# Reading a nanobody interface against ArsR

The target is ArsR, a bacterial regulatory protein. The site is a mostly helical surface with adjoining loop residues, where arginines and polar side chains sit among leucines.

Target sequence: MVQPDKAARVFKVLSVESRVRLIELLKQRSLCVNALARSLAITPAAVSQHLRVLRDAEVVIADKQGYHVHYRINPDTLAQWARIAGSVLQADGVRERVARSLAGTDG

Starting nanobody (VHH), 115 residues: QLQLVESGGGLVQAGGSMRLSCAASRNIKDDEMGWHRQAPGKQRELVAKIFFYVAVYADSVKGRFTISRDNTKNTVYLQMNSLKVEDTAVYYCAAFDFKEDKDYWGQGTQVTVSS

Backbone model:
Amino acid sequence: MVQPDKAARVFKVLSVESRVRLIELLKQRSLCVNALARSLAITPAAVSQHLRVLRDAEVVIADKQGYHVHYRINPDTLAQWARIAGSVLQADGVRERVARSLAGTDG
Amino acid sequence: QLQLVESGGGLVQAGGSMRLSCAASRNIKDDEMGWHRQAPGKQRELVAKIFFYVAVYADSVKGRFTISRDNTKNTVYLQMNSLKVEDTAVYYCAAFDFKEDKDYWGQGTQVTVSS
Repeated sequence: MVQPDKAARVFKVLSVESRVRLIELLKQRSLCVNALARSLAITPAAVSQHLRVLRDAEVVIADKQGYHVHYRINPDTLAQWARIAGSVLQADGVRERVARSLAGTDG
Repeated sequence: QLQLVESGGGLVQAGGSMRLSCAASRNIKDDEMGWHRQAPGKQRELVAKIFFYVAVYADSVKGRFTISRDNTKNTVYLQMNSLKVEDTAVYYCAAFDFKEDKDYWGQGTQVTVSS
């Protein structure tokens, strides 16, 4: 069952291109702020702001590795969000129901 | 211990296209690869870079240039379309090795765009 307010929050977080790029890099390996900023050619401050949004949404996990903080994807959150987005966009049976509606009530 | 060798540069008319290649001496799948350029009297500037399949571009080349990689050939490409005289520069292939925290650079290839 889709909760519309939860789904809206998912899409709001994912509506920013830089956050999608951060997610795609972090799916490949754990990275610190400076590495992400280097790879995306944006400032470390901008990366930190996006990571705060992603961490608060539990999309990424901060791990202290020696002197630096590294970020990794939270795979459980991504699996949950894939199900939420899939449920909103799922169209099984919709084509058939629309066809019945357009044909009217004589059947 | 990574050697990078650029090829494909030369002379091209404005509005034309050119593809640069960069051959790496080892597997580059885990490296950040990129192209930089330096015009006479100017500082070297980023043109494009790619890490895994995530690419970024300088504003001046967006929509005209495409970076790509073929990891089976240890090669990175820069497809340059709609070339302008201001694209004239020496183009350098670059790699960043995250394990060594080290940059590697090629020798560069000249691209000259004539009006």

Every structure and binding outcome here is computed, and nothing is measured. Numbering runs sequentially along each chain, without an antibody scheme. Each mutant is made from the best design so far, initially the starting nanobody, which the model cannot place reliably on ArsR.

## CDR2 and the surface around target Leu25

It seems that Val56 to Tyr, in CDR2, is unfavorable to predicted binding. Neither version settles into a trustworthy position on the target, so there are no contacts to explain the drop. Val56 stays.

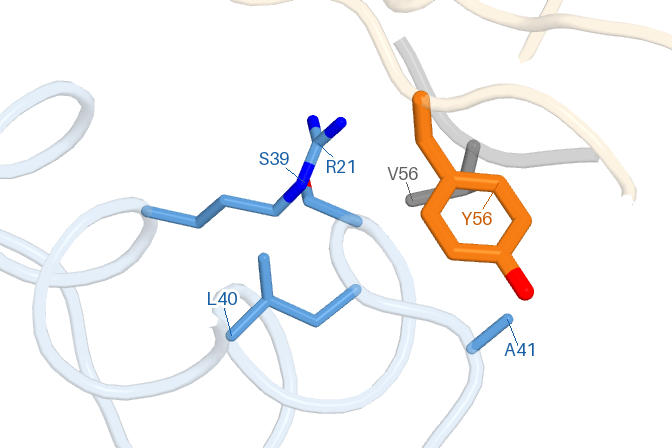
Val56 to Tyr, with the old side chain in gray, the new one in orange, and target Arg21, Ser39, Leu40 and Ala41 in blue. These views use one predicted model apiece and draw its polar contacts as dashes; a bond that most other predictions lack is treated as absent in the text.

The model suggests that Phe51 to Leu, also in CDR2, leaves affinity far higher than before. The complex is now well defined, with Leu51 resting against target Leu25 and Ser39. A smaller, branched hydrophobic side chain probably fits where the rigid ring does not. Leu51 is carried forward.

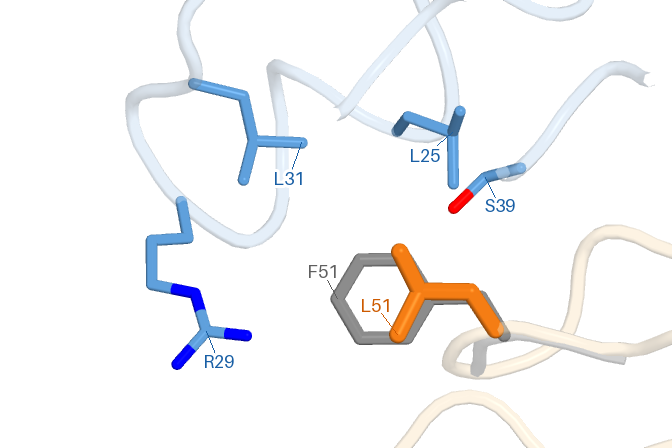
Phe51 to Leu, beside target Leu25, Arg29, Leu31 and Ser39.

Think of Leu51 to Pro, together with Phe96 to Gln in CDR3, as a large downgrade to predicted binding. Beforehand, Leu51 meets target Leu25 and Ser39, and Phe96 lies against target Arg38; afterward, no reliable complex remains. Proline may distort the backbone and glutamine lacks a flat ring, but their effects cannot be separated.

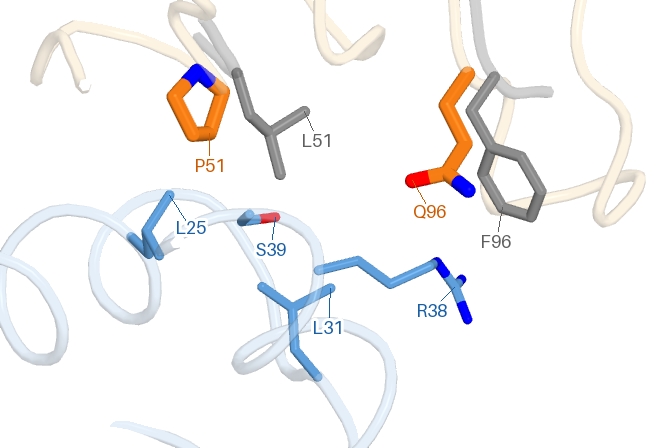
Leu51 to Pro and Phe96 to Gln, with target Leu25, Leu31, Arg38 and Ser39.

Provided Phe52 to Val is present in CDR2, the binder's hold is expected to loosen sharply. The phenyl ring leans on target Gln28 and Arg29, and with valine the model loses its grip on where the binder sits. Valine is probably too short to reach those side chains.

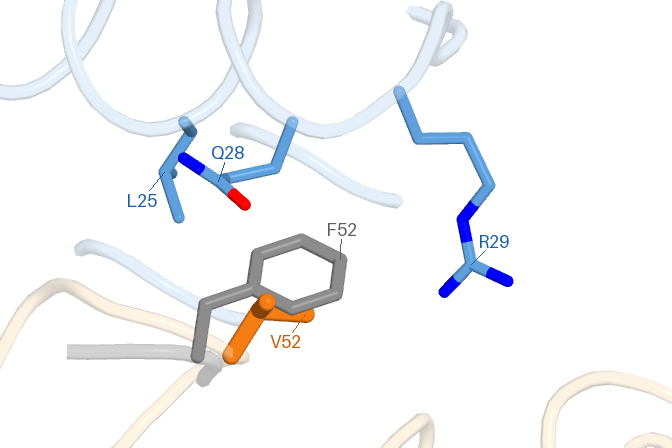
Phe52 to Val, laid onto the earlier design's pose near target Leu25, Gln28 and Arg29.

## Around target Glu24, Gln28 and Arg38

The prediction for Tyr53 to Trp, in CDR2, places it below the best design so far. Tyr53 hydrogen bonds to target Glu24 and lies against both Glu24 and Gln28. Tryptophan keeps a hydrogen bond and the Gln28 contact but loses the packing with Glu24, suggesting that the larger ring fits less neatly.

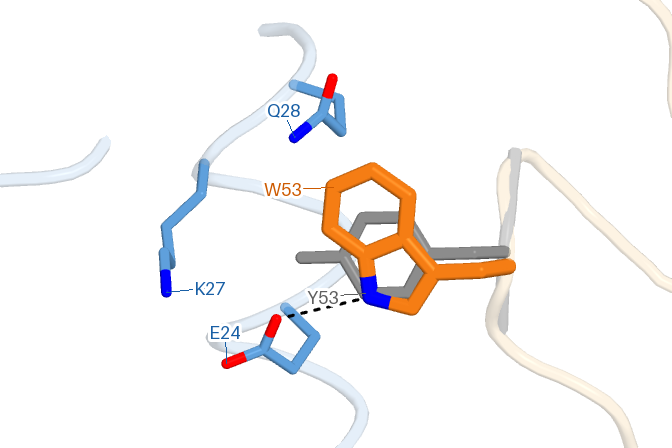
Tyr53 to Trp, beside target Glu24, Lys27 and Gln28.

Compared with the best design so far, the mutant carrying Tyr53 to Asn and Phe96 to Asp shows a loss of predicted affinity. Asn53 retains only the hydrogen bond to target Glu24. Asp96 trades ring contact for a salt bridge with target Arg38, which binder Phe98 now touches too. Meanwhile, binder Glu32 loses its packing and salt bridge with Arg38 and its bond to the target Ser39 backbone. The new charge pair may simply displace an existing one.

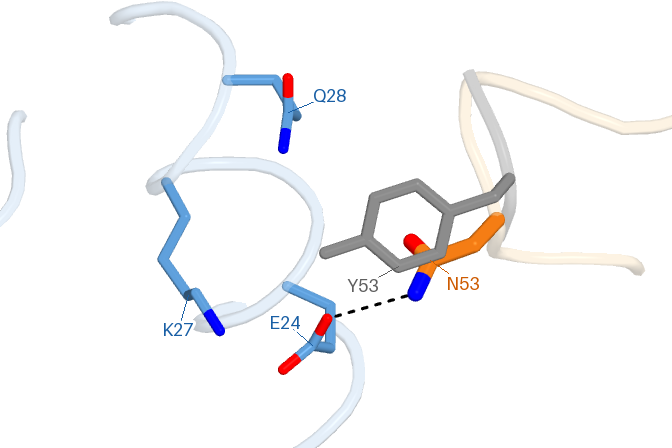
Tyr53 to Asn, beside target Glu24, Lys27 and Gln28.

It seems that Asp103 to Glu, in CDR3, is inconsequential for modelled binding. Either acid forms a salt bridge with target Arg38, whose flexible side chain presumably accommodates both lengths. The mutation is not kept here.

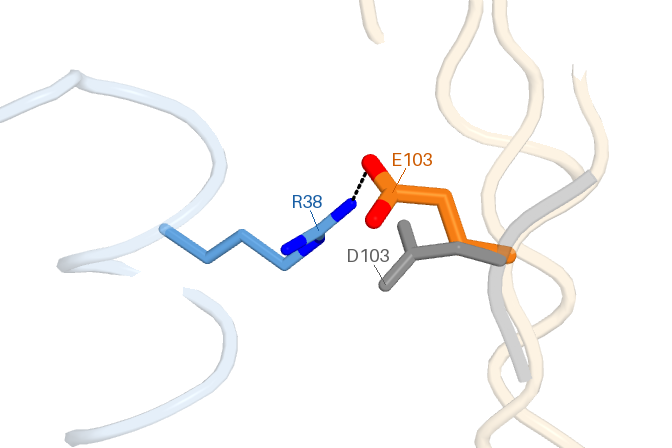
Asp103 to Glu, beside target Arg38.

The model suggests that Phe52 to His with Phe96 to Trp leaves affinity far lower than before. The phenylalanines cover target Gln28 and Arg29 on one side and Arg38 on the other, whereas the mutant has no dependable placement. Both replacements are aromatic, so histidine's polarity, tryptophan's bulk or both may be the trouble.

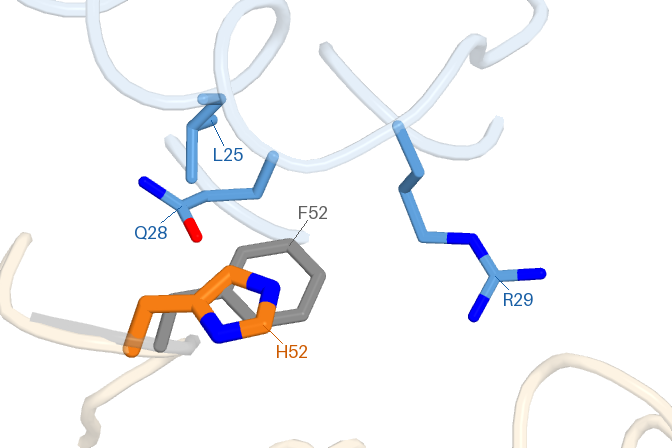
Phe52 to His, near target Leu25, Gln28 and Arg29.

Think of Leu51 to Asn with Phe52 to Leu as a major downgrade in the prediction. The original pair touches target Leu25, Ser39, Gln28 and Arg29, but the mutant cannot be docked with confidence. Making one residue polar and shrinking its neighbor plausibly breaks up a shared hydrophobic patch.

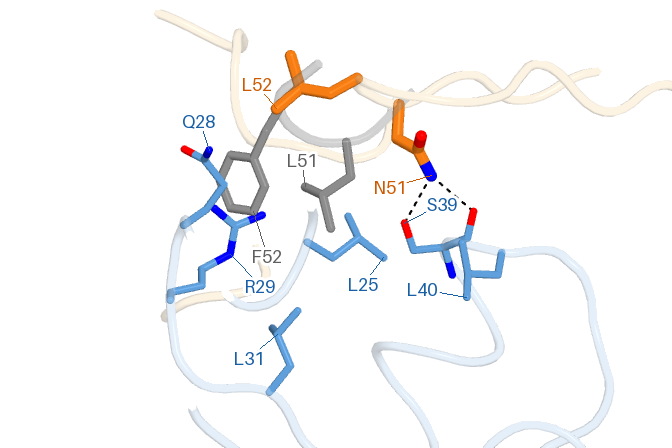
Leu51 to Asn and Phe52 to Leu, with target Leu25, Gln28, Arg29 and Ser39.

## The loops around target Arg38 and Ser39

With Glu32 to Leu in CDR1 and Tyr53 to Thr in CDR2, the binder's hold is predicted to tighten. Glu32 lies against target Arg38, forms a salt bridge with it, and hydrogen bonds to the backbone and side chain of target Ser39. Leu32 simply nestles against both residues, while Thr53 makes no lasting target contact. Burying a carboxylate means stripping away its water, and leucine may gain by avoiding that cost, though neither mutation is tested alone. Both are carried forward.

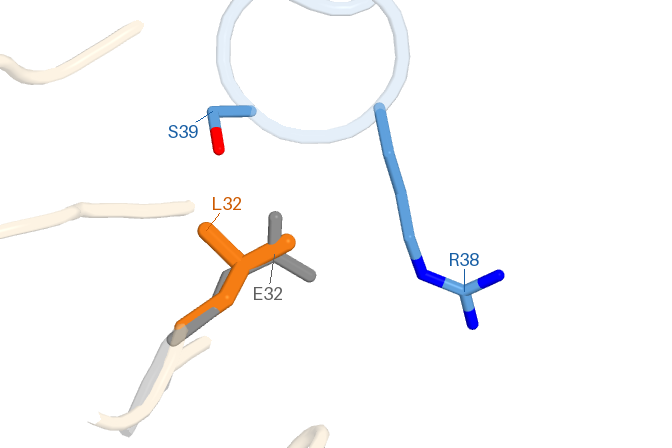
Glu32 to Leu, beside target Arg38 and Ser39.

The prediction for Leu32 to Asp places it far below the best design so far. Aspartate makes a salt bridge with target Arg38 and both touches and hydrogen bonds to target Ser39, but leucine's packing with Arg38 is gone. Binder Lys49 also ends up near Arg38, positive against positive. The new polar bonds apparently cannot repay these costs.

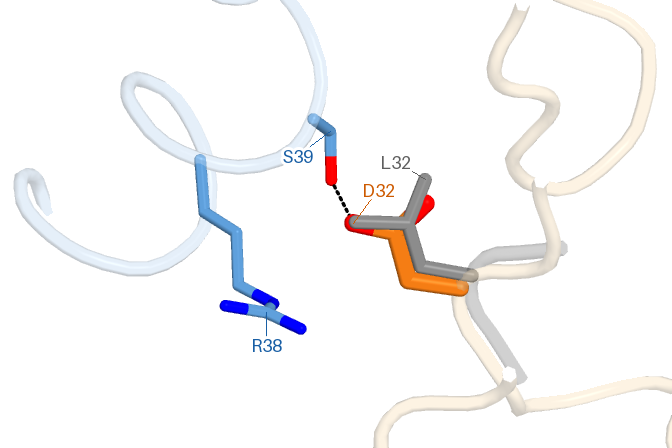
Leu32 to Asp, beside target Arg38 and Ser39.

Compared with the best design so far, the binder carrying Lys29 to Arg in CDR1 and Phe96 to Tyr shows essentially no change in predicted affinity. Binder position 29 has no persistent contact either way, and Tyr96 meets target Arg38 as phenylalanine does, suggesting room for the hydroxyl. Binder Asp30 picks up a contact with target Arg29 without evident benefit. Neither mutation is kept.

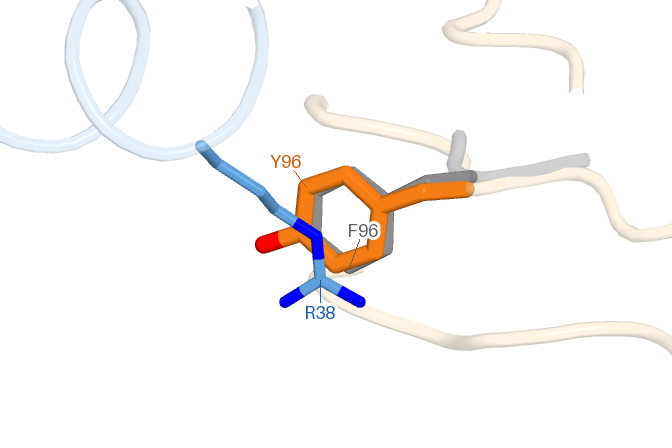
Phe96 to Tyr, beside target Arg38.

It seems that Lys49 to Asp with Val56 to Asn, both in CDR2, is highly unfavorable to predicted binding. Lys49 hydrogen bonds to the target Arg38 backbone, and Val56 touches target Arg21 and Leu40; the mutant yields no convincing complex. Aspartate cannot donate that bond and asparagine is a poor partner for leucine, so either could be responsible.

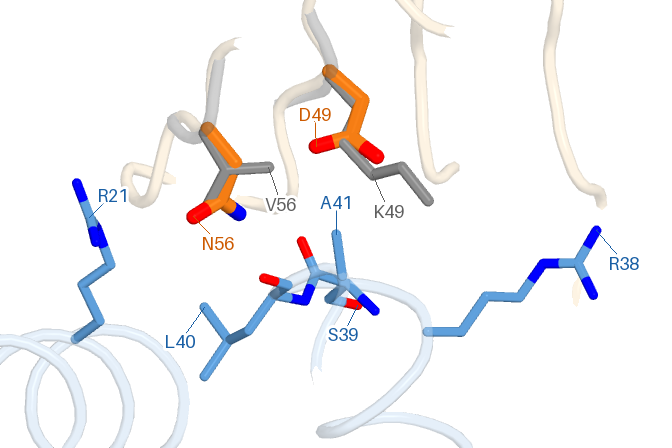
Lys49 to Asp and Val56 to Asn, laid onto the earlier design's pose near target Arg21, Arg38, Ser39 and Leu40.

The model suggests that Leu32 to His leaves affinity much lower than before. Leucine's fit against target Arg38 and Ser39 gives way to an uncertain placement of the whole binder. A rigid, polar ring appears to suit this spot poorly.

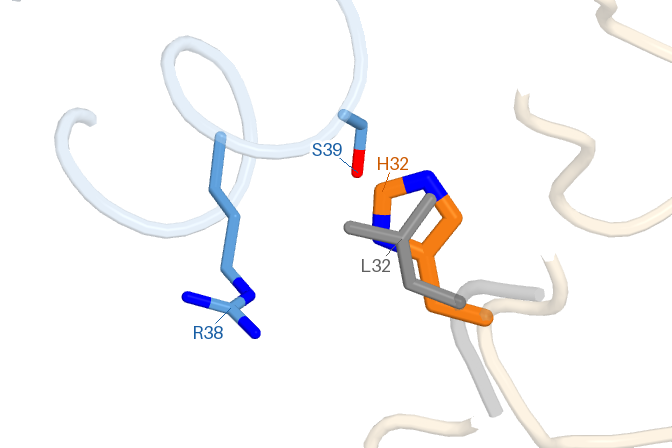
Leu32 to His, near target Arg38 and Ser39.

## Across the site, from target Gln28 to Arg38

Think of Phe52 to His with Asp103 to Asn as a downgrade to computed binding. Phe52 here touches target Leu25, Gln28 and Arg29, while histidine keeps only Gln28. Neutral Asn103 loses the salt bridge and merely grazes target Arg38. Both losses plausibly contribute.

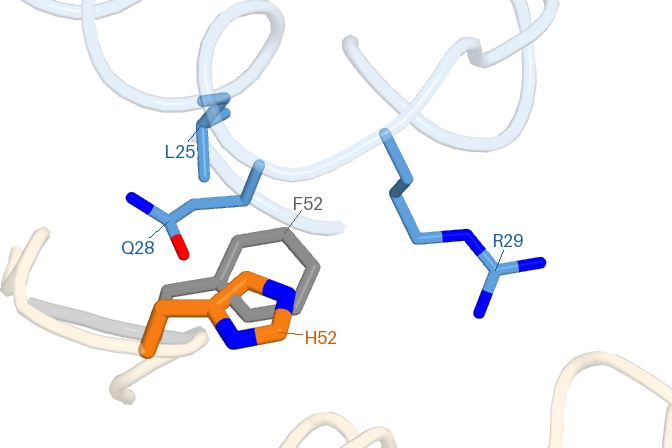
Phe52 to His, beside target Leu25, Gln28 and Arg29.

Provided Lys49 to Gln and Asp103 to Glu are present, the binder's hold is expected to tighten. Gln49 hydrogen bonds to the backbone of target Arg38, as lysine does, and also to that of Ser39, without bringing a positive charge near the arginine. Glu103 preserves the salt bridge to Arg38. Its neutral showing earlier points toward Gln49 as the cause, though that comparison uses a different background. Both are carried forward.

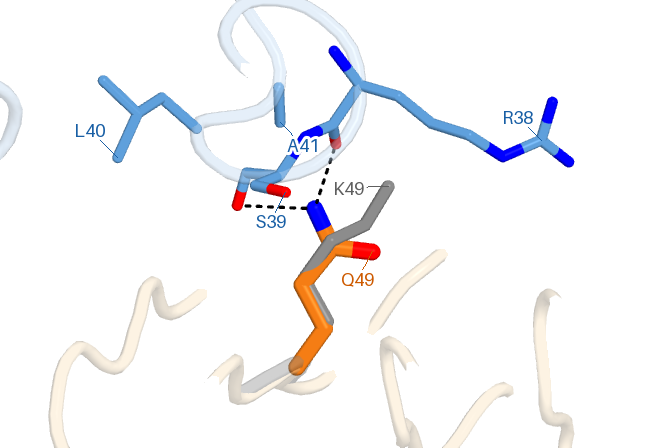
Lys49 to Gln, beside target Arg38, Ser39, Leu40 and Ala41.

The prediction for Phe52 to Met with Phe96 to Glu places it below the best design so far. Met52 still reaches target Leu25, Gln28 and Arg29, and Glu96 stays against target Arg38 while adding a salt bridge. Binder Thr53 gains a hydrogen bond to Gln28, and binder Phe98 a contact with Arg38. These contacts do not explain the decline, although swapping two rigid rings for flexible chains may carry a cost.

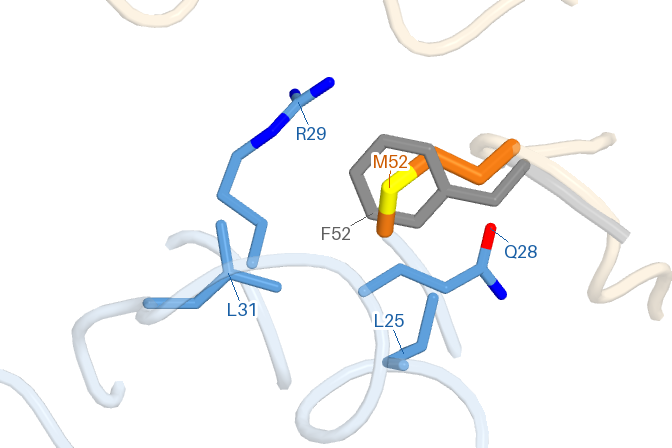
Phe52 to Met, beside target Leu25, Gln28, Arg29 and Leu31.

## The whole interface

The best design overall carries Glu32 to Leu, Lys49 to Gln, Phe51 to Leu, Tyr53 to Thr and Asp103 to Glu. It ranks far above the start in predicted binding, and its interface is modelled with confidence.

Final sequence: QLQLVESGGGLVQAGGSMRLSCAASRNIKDDLMGWHRQAPGKQRELVAQILFTVAVYADSVKGRFTISRDNTKNTVYLQMNSLKVEDTAVYYCAAFDFKEDKEYWGQGTQVTVSS

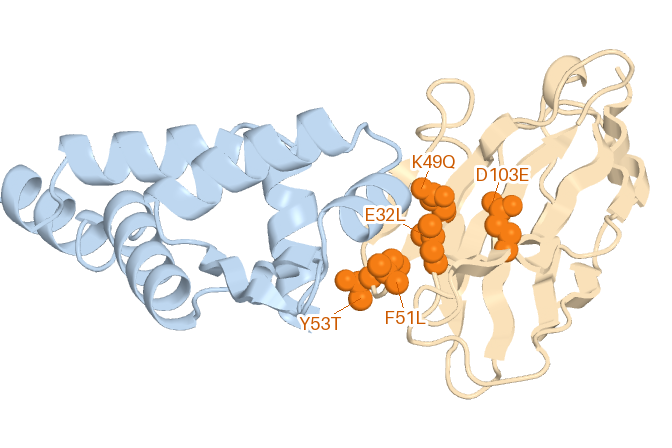
The final complex, with the target in pale blue, the binder in pale orange and side chains that differ from the start as orange spheres.

The predictions favor a hydrophobic CDR2 patch over target Leu25, with leucine at binder position 51 and phenylalanine at 52 extending to target Gln28 and Arg29. Binder Val54 adds contact with target Arg21, Glu24 and Leu25, the Ala55 backbone bonds to Arg21, and Val56 meets target Leu40. Binder Asp30 pairs with target Arg29 and Phe98 touches target Ala35, though neither position is varied.

Around target Arg38 and Ser39, the predictions favor leucine at binder position 32, a neutral hydrogen bond donor such as glutamine at 49, phenylalanine or tyrosine at 96, and an acid at 103. They argue against phenylalanine at 51, smaller or more polar residues at 52, tryptophan at 53, and aspartate or histidine at 32. Be wary, too, of trading packing for another salt bridge to Arg38: every mutant that introduces an acid at 32 or 96 is predicted to bind less well.